Interviewer: The nanobody covers a surface of helices and neighbouring loops on UspA3, a universal stress protein from Methanobrevibacter.

The target sequence is: MYKKILLPTDGSEFAEQEICKVKNVLDPEGEVVIVSVAMKIRPAQFQSKENVAEINKSLISESEAYAEHMKVQLEKMGVNSKIRVVCGRPAEKIEQVASEEGVDLIIISSSGKTGLHKFIIGSVAEKVLSIAKRDVLLVHE

The starting nanobody, numbered sequentially rather than by an antibody scheme, is: DVQLQESGGGLVQAGGSLRLSCAASGSTISDYSTGWWRQAPGKEREFVARISREGLTFLADSVKGRFTISIDSAENTLALQMNRLKPEDTAVYYCFALRENLYWGQGTQVTVSS

A model of the two together, with the target as the first chain:
Amino acid sequence: MYKKILLPTDGSEFAEQEICKVKNVLDPEGEVVIVSVAMKIRPAQFQSKENVAEINKSLISESEAYAEHMKVQLEKMGVNSKIRVVCGRPAEKIEQVASEEGVDLIIISSSGKTGLHKFIIGSVAEKVLSIAKRDVLLVHE
Amino acid sequence: DVQLQESGGGLVQAGGSLRLSCAASGSTISDYSTGWWRQAPGKEREFVARISREGLTFLADSVKGRFTISIDSAENTLALQMNRLKPEDTAVYYCFALRENLYWGQGTQVTVSS
Repeated sequence: MYKKILLPTDGSEFAEQEICKVKNVLDPEGEVVIVSVAMKIRPAQFQSKENVAEINKSLISESEAYAEHMKVQLEKMGVNSKIRVVCGRPAEKIEQVASEEGVDLIIISSSGKTGLHKFIIGSVAEKVLSIAKRDVLLVHE
Repeated sequence: DVQLQESGGGLVQAGGSLRLSCAASGSTISDYSTGWWRQAPGKEREFVARISREGLTFLADSVKGRFTISIDSAENTLALQMNRLKPEDTAVYYCFALRENLYWGQGTQVTVSS
């Protein structure tokens, strides 16, 4: 049983079965850290700094909404959780948050939003597997 | 790469409505986060609305309650329904598609007369 599990979310829906898998490996007194990574856009040649800031604000709000939705689902199942919304490259930030929070397991889906690559592991999952310094549980959809 | 073409702009009296459409080609529009920017004469482009790949909608405060953003997957189009239009909504409206890169349409003029 793990005491602190990191669960990244990119807004793709997980079946209730995946949330039940978290509960099956989590210590009864354990905690889930939900992480959502916002990939902010950078200014383009023809866009003002203010316009880029507004769309980036909406991207951060989107990540917050995904994390909050997952927190509500975990709470319905009696799972204690907290949220981390961070900006940057997904795999690197996932590992960074895992280190900062002292998690002992990362649970990650084999594919996220790509869907089209059923025969290959998604690029975020592949990178997390290569850089993680703790146990990783890969969930197939 | 995705190519975007706006349509539906025009002249309308204050209080009226318009529906803008953005046709996507070269890619499936639902694979992107898509939305609308606008630029009024002498002003910077400003964010109007965005719909995420998962269907969440985000609207600028200035248009909340008046504008609605939607995707028609069957037609591969993005739409902006604009109600209770005001003269300050006068602008060129651009659709955009965002994934790793940001792609723009050519713009359609909306003019709201008082």

How do they meet?

Designer: All structures and binding effects here are computed predictions, not measurements. The binder's framework residues Trp37, Glu44 and Phe47 lie against the target between Ser48 and Ile55. In CDR2, Arg50 hydrogen-bonds to target Ser58 and forms a salt bridge with Glu62. In CDR3, Leu98 rests on target Ile41 and Leu59.

Interviewer: Does S52T/L56F favour or disfavour binding?

Designer: It strongly disfavours predicted binding. In the parent sequence, Ser52 and Leu56 of CDR2 both meet target Glu62 and Tyr66, with the serine hydrogen-bonding to Tyr66. The variant has no reliable modelled placement. Larger side chains may crowd this helix, but neither mutation can be blamed alone.

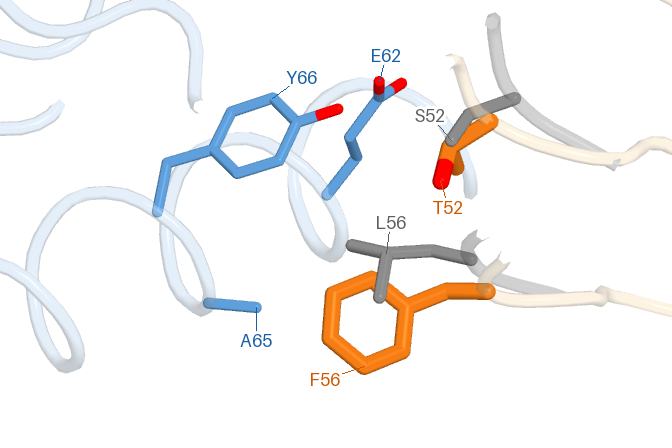
S52T/L56F beside target Glu62, Ala65 and Tyr66, with old side chains gray, new ones orange and target residues blue. Dashes in these pictures mark polar contacts in a single prediction; the text follows the consensus of the predictions, so the two can differ.

Interviewer: Does R50Q/S52W/L102Q strengthen the binder's hold?

Designer: No, predicted binding gets much weaker, and no dependable complex emerges. Glutamine cannot reproduce Arg50's salt bridge to target Glu62, and tryptophan may be too bulky for Ser52's place against the same helix. Leu102, in CDR3, has no steady contact to lose.

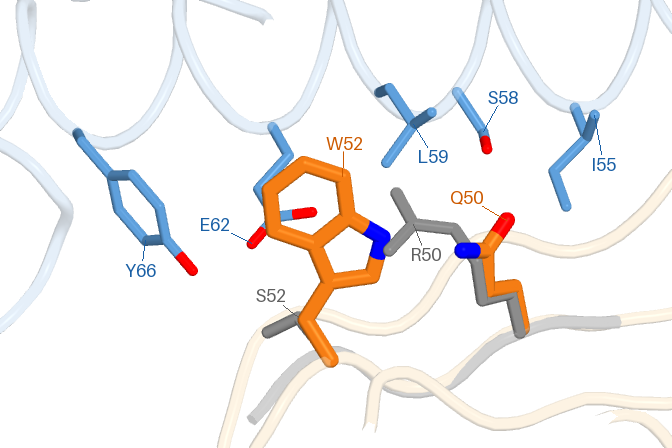
R50Q/S52W laid onto the parent's pose, near target Ile55, Ser58, Leu59, Glu62 and Tyr66.

Interviewer: Does F58I/L98W damage binding?

Designer: It does; modelled binding suffers badly. In the parent, Phe58 of CDR2 lies across target Ser58, Ser61 and Glu62, while Leu98 touches Ile41 and Leu59. Both side chains change shape, but the variant's position is too uncertain for contacts to explain the loss.

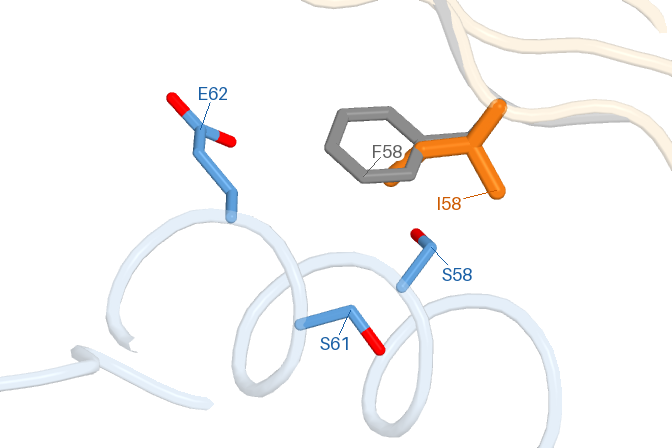
F58I laid onto the parent's pose, near target Ser58, Ser61 and Glu62.

Interviewer: Is E54H/L102V favourable for binding?

Designer: It favours predicted binding and becomes the parent sequence. In CDR2, His54 keeps the glutamate's contacts with target Gly11 and Tyr66, adds Ser12, and hydrogen-bonds to the backbone of Asp10. Removing a negative charge near that aspartate may help. Val102 also reaches target Ile41 and Phe46, which leucine does not, so either mutation could contribute.

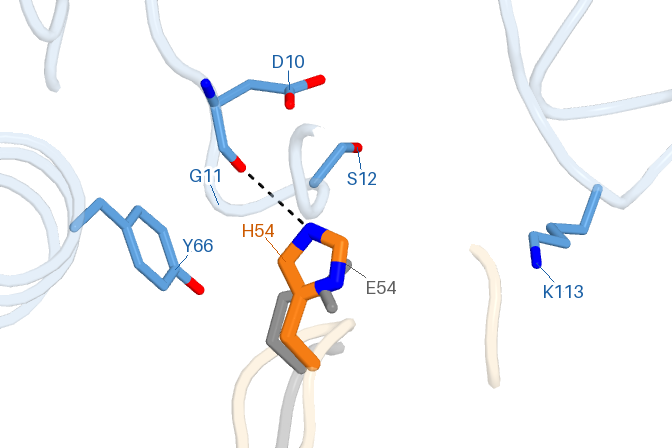
E54H beside target Asp10, Gly11, Ser12, Tyr66 and Lys113.

Interviewer: Does T28S/D31G/E100D tighten the hold?

Designer: No, predicted binding stays roughly where it is, and the parent is kept. In CDR1, position 28 has no steady contact either way, and Gly31 loses the aspartate's contact with target Leu116. Shortening Glu100 in CDR3 removes a faint touch on target Met39, and binder His54 leaves Ser12. These contacts appear to matter little here.

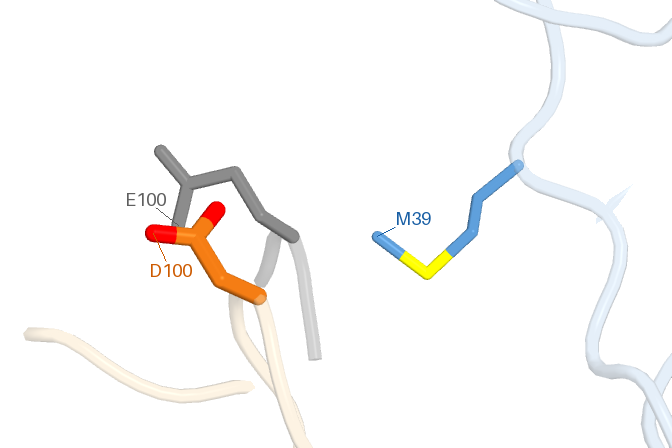
E100D beside target Met39.

Interviewer: Does H54F/L98I/V102Q harm binding?

Designer: It does; computed binding suffers greatly. Phe54 still covers target Gly11, Ser12 and Tyr66, but its ring cannot hydrogen-bond to Asp10. Leu98 touches target Met39, Ile41 and Leu59 in this parent, whereas isoleucine keeps only Met39. Gln102 trades target Phe46 for a hydrogen bond to the Arg42 backbone, apparently too little to offset the losses.

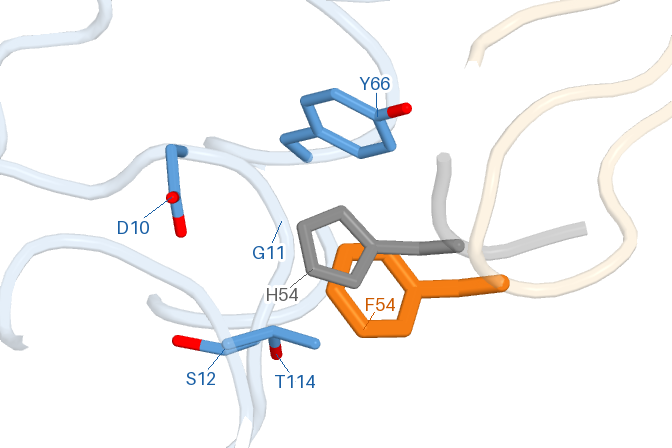
H54F beside target Asp10, Gly11, Ser12, Tyr66 and Thr114.

Interviewer: Does F58Y/L98F/V102Q work for or against binding?

Designer: It favours predicted binding, and all three mutations are carried forward. Tyr58 adds a hydrogen bond to target Glu62. Phe98 keeps the leucine's partners and adds target Lys40. Gln102 again gives up target Phe46, but hydrogen-bonds to both Gln47 and the Arg42 backbone. The binder also shifts, pairing the backbone of its Arg45 with that of target Phe46, so the gain belongs to the combination.

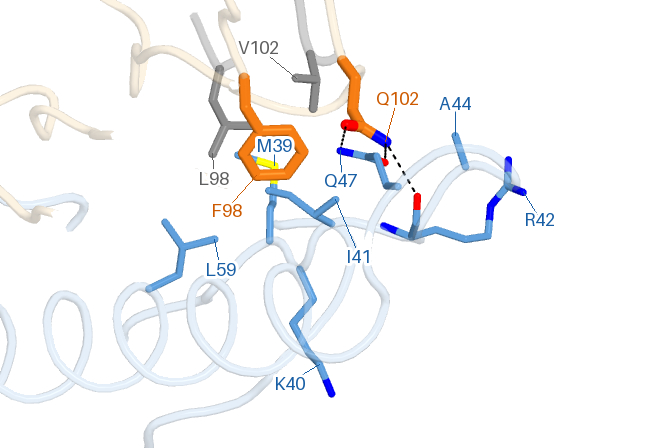
L98F/V102Q beside target Met39, Lys40, Ile41, Arg42, Gln47 and Leu59.

Interviewer: Does Y58F/Q102I strengthen binding?

Designer: No, it is predicted to get weaker. Without the hydroxyl, Phe58 touches target Glu62 but cannot hydrogen-bond to it. Ile102 rests on target Phe46 and gives up Ile41, Arg42 and Gln47. The pose shifts and the new backbone pairing disappears. Nonpolar contact seems a poor substitute for these hydrogen bonds.

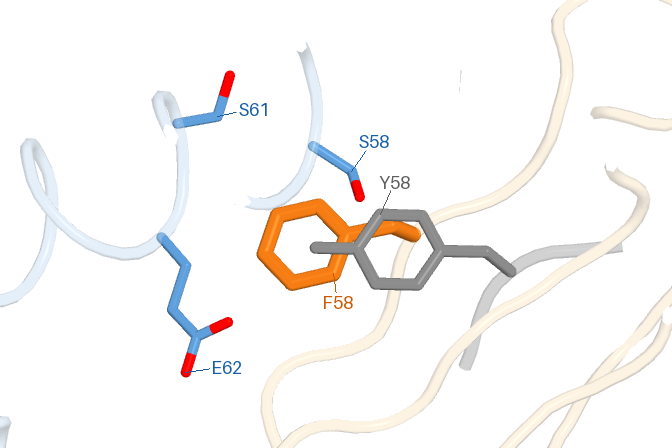
Y58F beside target Ser58, Ser61 and Glu62.

Interviewer: Is S52G/F98W/R99Q damaging?

Designer: It is; predicted binding suffers heavily. The local contacts don't explain why: Trp98 keeps the phenylalanine's partners and adds a hydrogen bond to the backbone of target Met39, Gln99 meets Met39 more fully than arginine, and Gly52, like serine, only grazes target Glu62. One possible cost lies elsewhere, where binder Tyr58 loses its hold on Glu62.

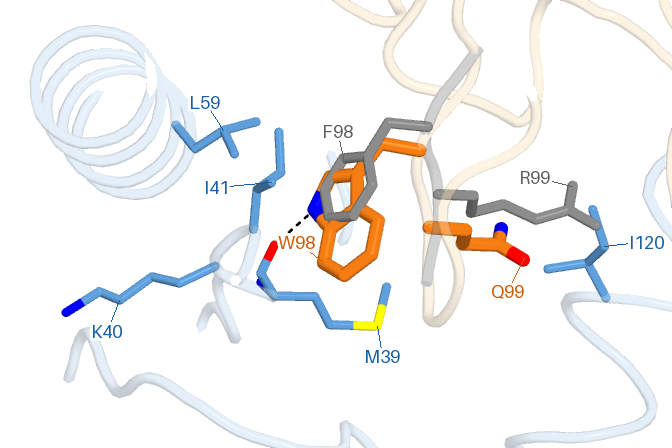
F98W/R99Q beside target Met39, Lys40, Ile41, Leu59 and Ile120.

Interviewer: Does R53I/H54S/F98I favour binding?

Designer: It strongly disfavours modelled binding. In CDR2, Ile53 touches target Lys113 in place of the arginine's hydrogen bond to the Asp10 backbone. Ser54 hydrogen-bonds to target Tyr66 but leaves Gly11, and Ile98 retains only target Ile41. Loosening two binder loops together probably accounts for the drop.

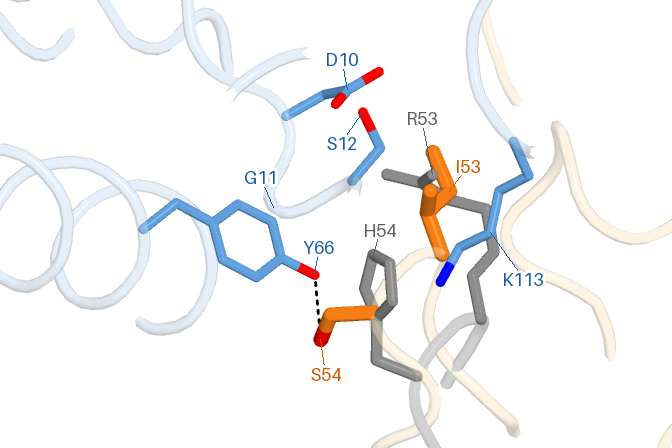
R53I/H54S beside target Asp10, Gly11, Ser12, Tyr66 and Lys113.

Interviewer: Does Y58F/F98L give a firmer hold?

Designer: No, the predicted hold gets much weaker. Phe58 loses the hydrogen bond to target Glu62, and Leu98 no longer reaches target Lys40. Binder Gln102 remains but loses its bond to Gln47, suggesting that it depends on how the other residues seat the binder.

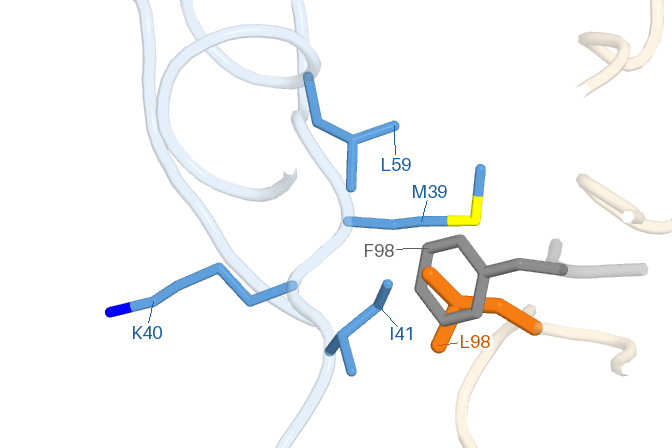
F98L beside target Met39, Lys40, Ile41 and Leu59.

Interviewer: Does R50V/R53N/F98R hurt binding?

Designer: It does; binding is expected to suffer severely, with no trustworthy pose. Valine cannot make Arg50's polar links to target Ser58 and Glu62, and Asn53 may be too short to reach Asp10. Arg98 would bring a charge among target Met39, Ile41 and Leu59, next to positive Lys40. Any of these could contribute.

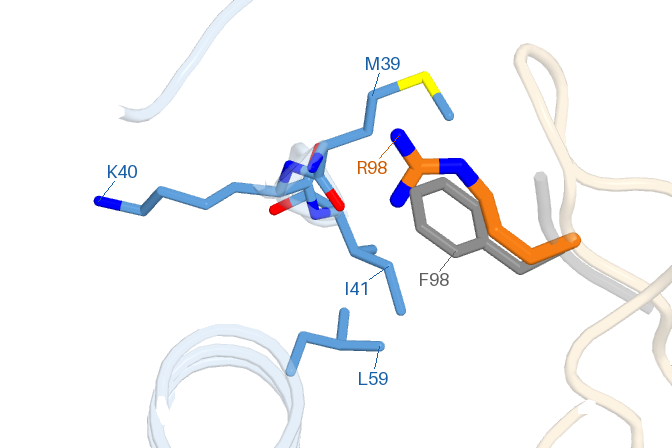
F98R laid onto the parent's pose, near target Met39, Lys40, Ile41 and Leu59.

Interviewer: Does F98T alone favour or disfavour binding?

Designer: It sharply disfavours predicted binding. Phenylalanine spans target Met39, Lys40, Ile41 and Leu59, whereas threonine only brushes Ile41, and binder Phe96 loses Ile41 too. This isolates position 98, where a small polar side chain probably leaves a largely hydrophobic patch uncovered.

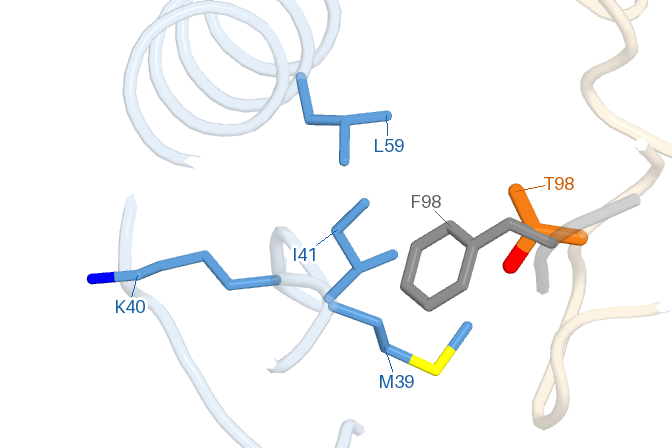
F98T beside target Met39, Lys40, Ile41 and Leu59.

Interviewer: Does F98I strengthen the interaction?

Designer: No, computed binding gets far weaker. Isoleucine keeps target Met39, Lys40 and Ile41 but misses Leu59. Binder Gln102 also loses its bond to Gln47, and binder Trp104 leaves Phe46. Hydrophobicity alone seems insufficient; the flat ring may be needed to bridge the target's loop and helix.

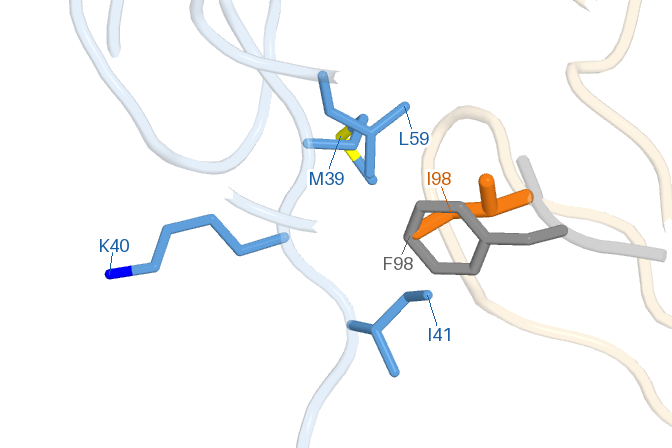
F98I beside target Met39, Lys40, Ile41 and Leu59.

Interviewer: Does R50I/E100V damage binding?

Designer: It does; predicted binding falls steeply, and the binder cannot be placed reliably. In the parent, Arg50 pairs with target Glu62, while Glu100 pairs with target Arg89 and touches Met39. Nonpolar replacements can form neither salt bridge, though their separate costs are unknown.

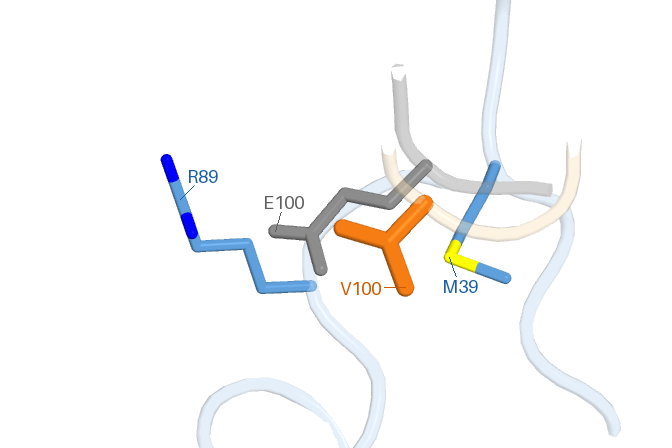
E100V laid onto the parent's pose, near target Met39 and Arg89.

Interviewer: Is S52Y favourable or unfavourable?

Designer: It is very unfavourable for predicted binding. Ser52 only grazes target Glu62, yet tyrosine here leaves no convincing complex. There is probably too little room for a ring, which fits the losses in the variants carrying threonine or tryptophan. Crowding would not explain the glycine variant, but that one has other mutations.

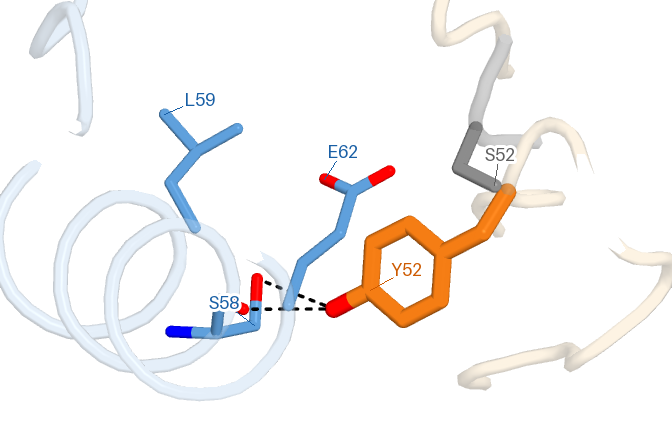
S52Y beside target Ser58, Leu59 and Glu62.

Interviewer: Does D31N/Y58F/R99K strengthen the hold?

Designer: No, modelled binding gets weaker. Asn31 loses a marginal contact with target Thr114, and Lys99 skims target Met39 just as arginine does. The clearest change is that Phe58 keeps target Ser58 but loses Glu62. Every variant removing that hydroxyl fares worse, although none removes it alone.

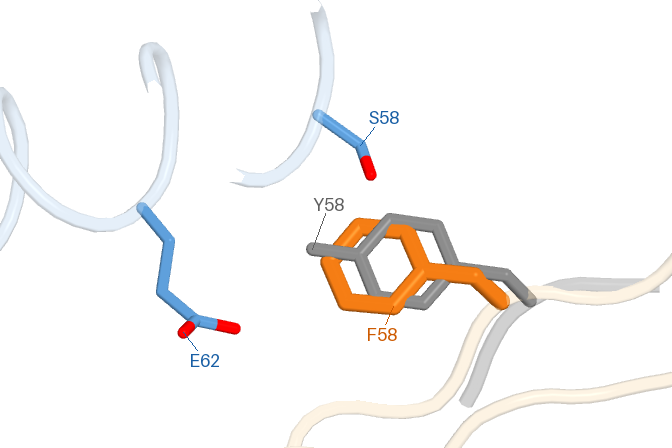
Y58F beside target Ser58 and Glu62.

Interviewer: Does R99F harm binding?

Designer: It doesn't; predicted binding improves, and the mutation is kept. Arginine at this CDR3 position hardly reaches target Met39, whereas phenylalanine settles against Met39, Ile120 and Val124. The gain belongs to this mutation, probably because the ring covers a hydrophobic patch that suits a charged side chain poorly.

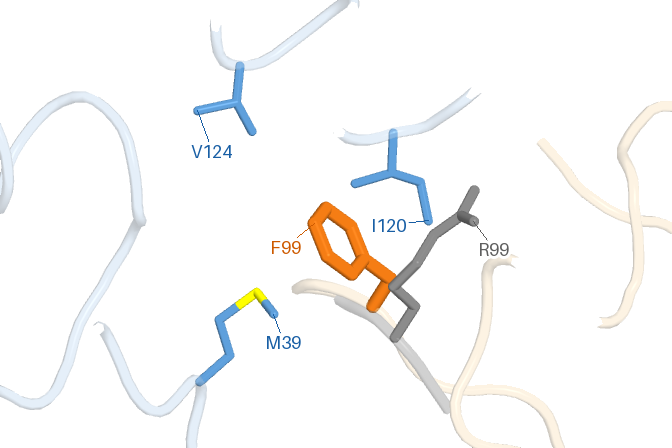
R99F beside target Met39, Ile120 and Val124.

Interviewer: Which design is best overall?

Designer: The one carrying E54H/F58Y/L98F/R99F/L102Q, predicted to bind far better than the start. Its sequence is: DVQLQESGGGLVQAGGSLRLSCAASGSTISDYSTGWWRQAPGKEREFVARISRHGLTYLADSVKGRFTISIDSAENTLALQMNRLKPEDTAVYYCFAFFENQYWGQGTQVTVSS

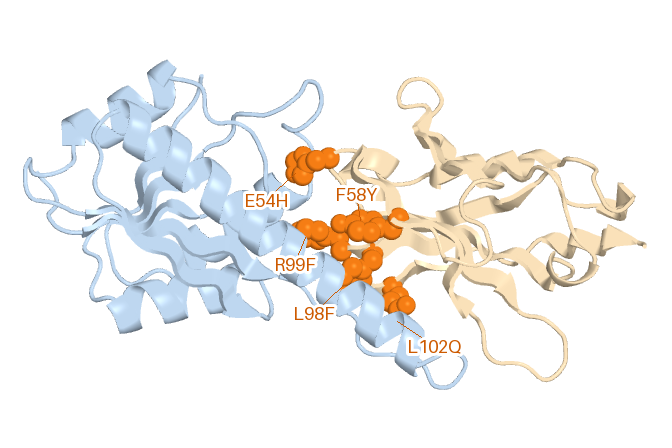
The whole final complex, with the target pale blue, the binder pale orange and side chains that differ from the start as orange spheres.

Interviewer: What does this target want from a binder?

Designer: The predictions favour phenylalanines at binder positions 98 and 99, the first spanning target Met39, Lys40, Ile41 and Leu59, the second reaching Ile120 and Val124. Single mutations support both. Around them, on evidence from combined mutations, they favour polar partners: binder Arg50 and Tyr58 for target Glu62, His54 for the target's Asp10 backbone, Gln102 for its Arg42 backbone and Gln47, and possibly Glu100 for its Arg89. The unchanged framework covers the target from Phe46 to Ile55.

They argue against bulk at binder position 52, smaller or aliphatic side chains at 98, and combinations that remove Arg50 or trade those hydrogen bonds for nonpolar contact.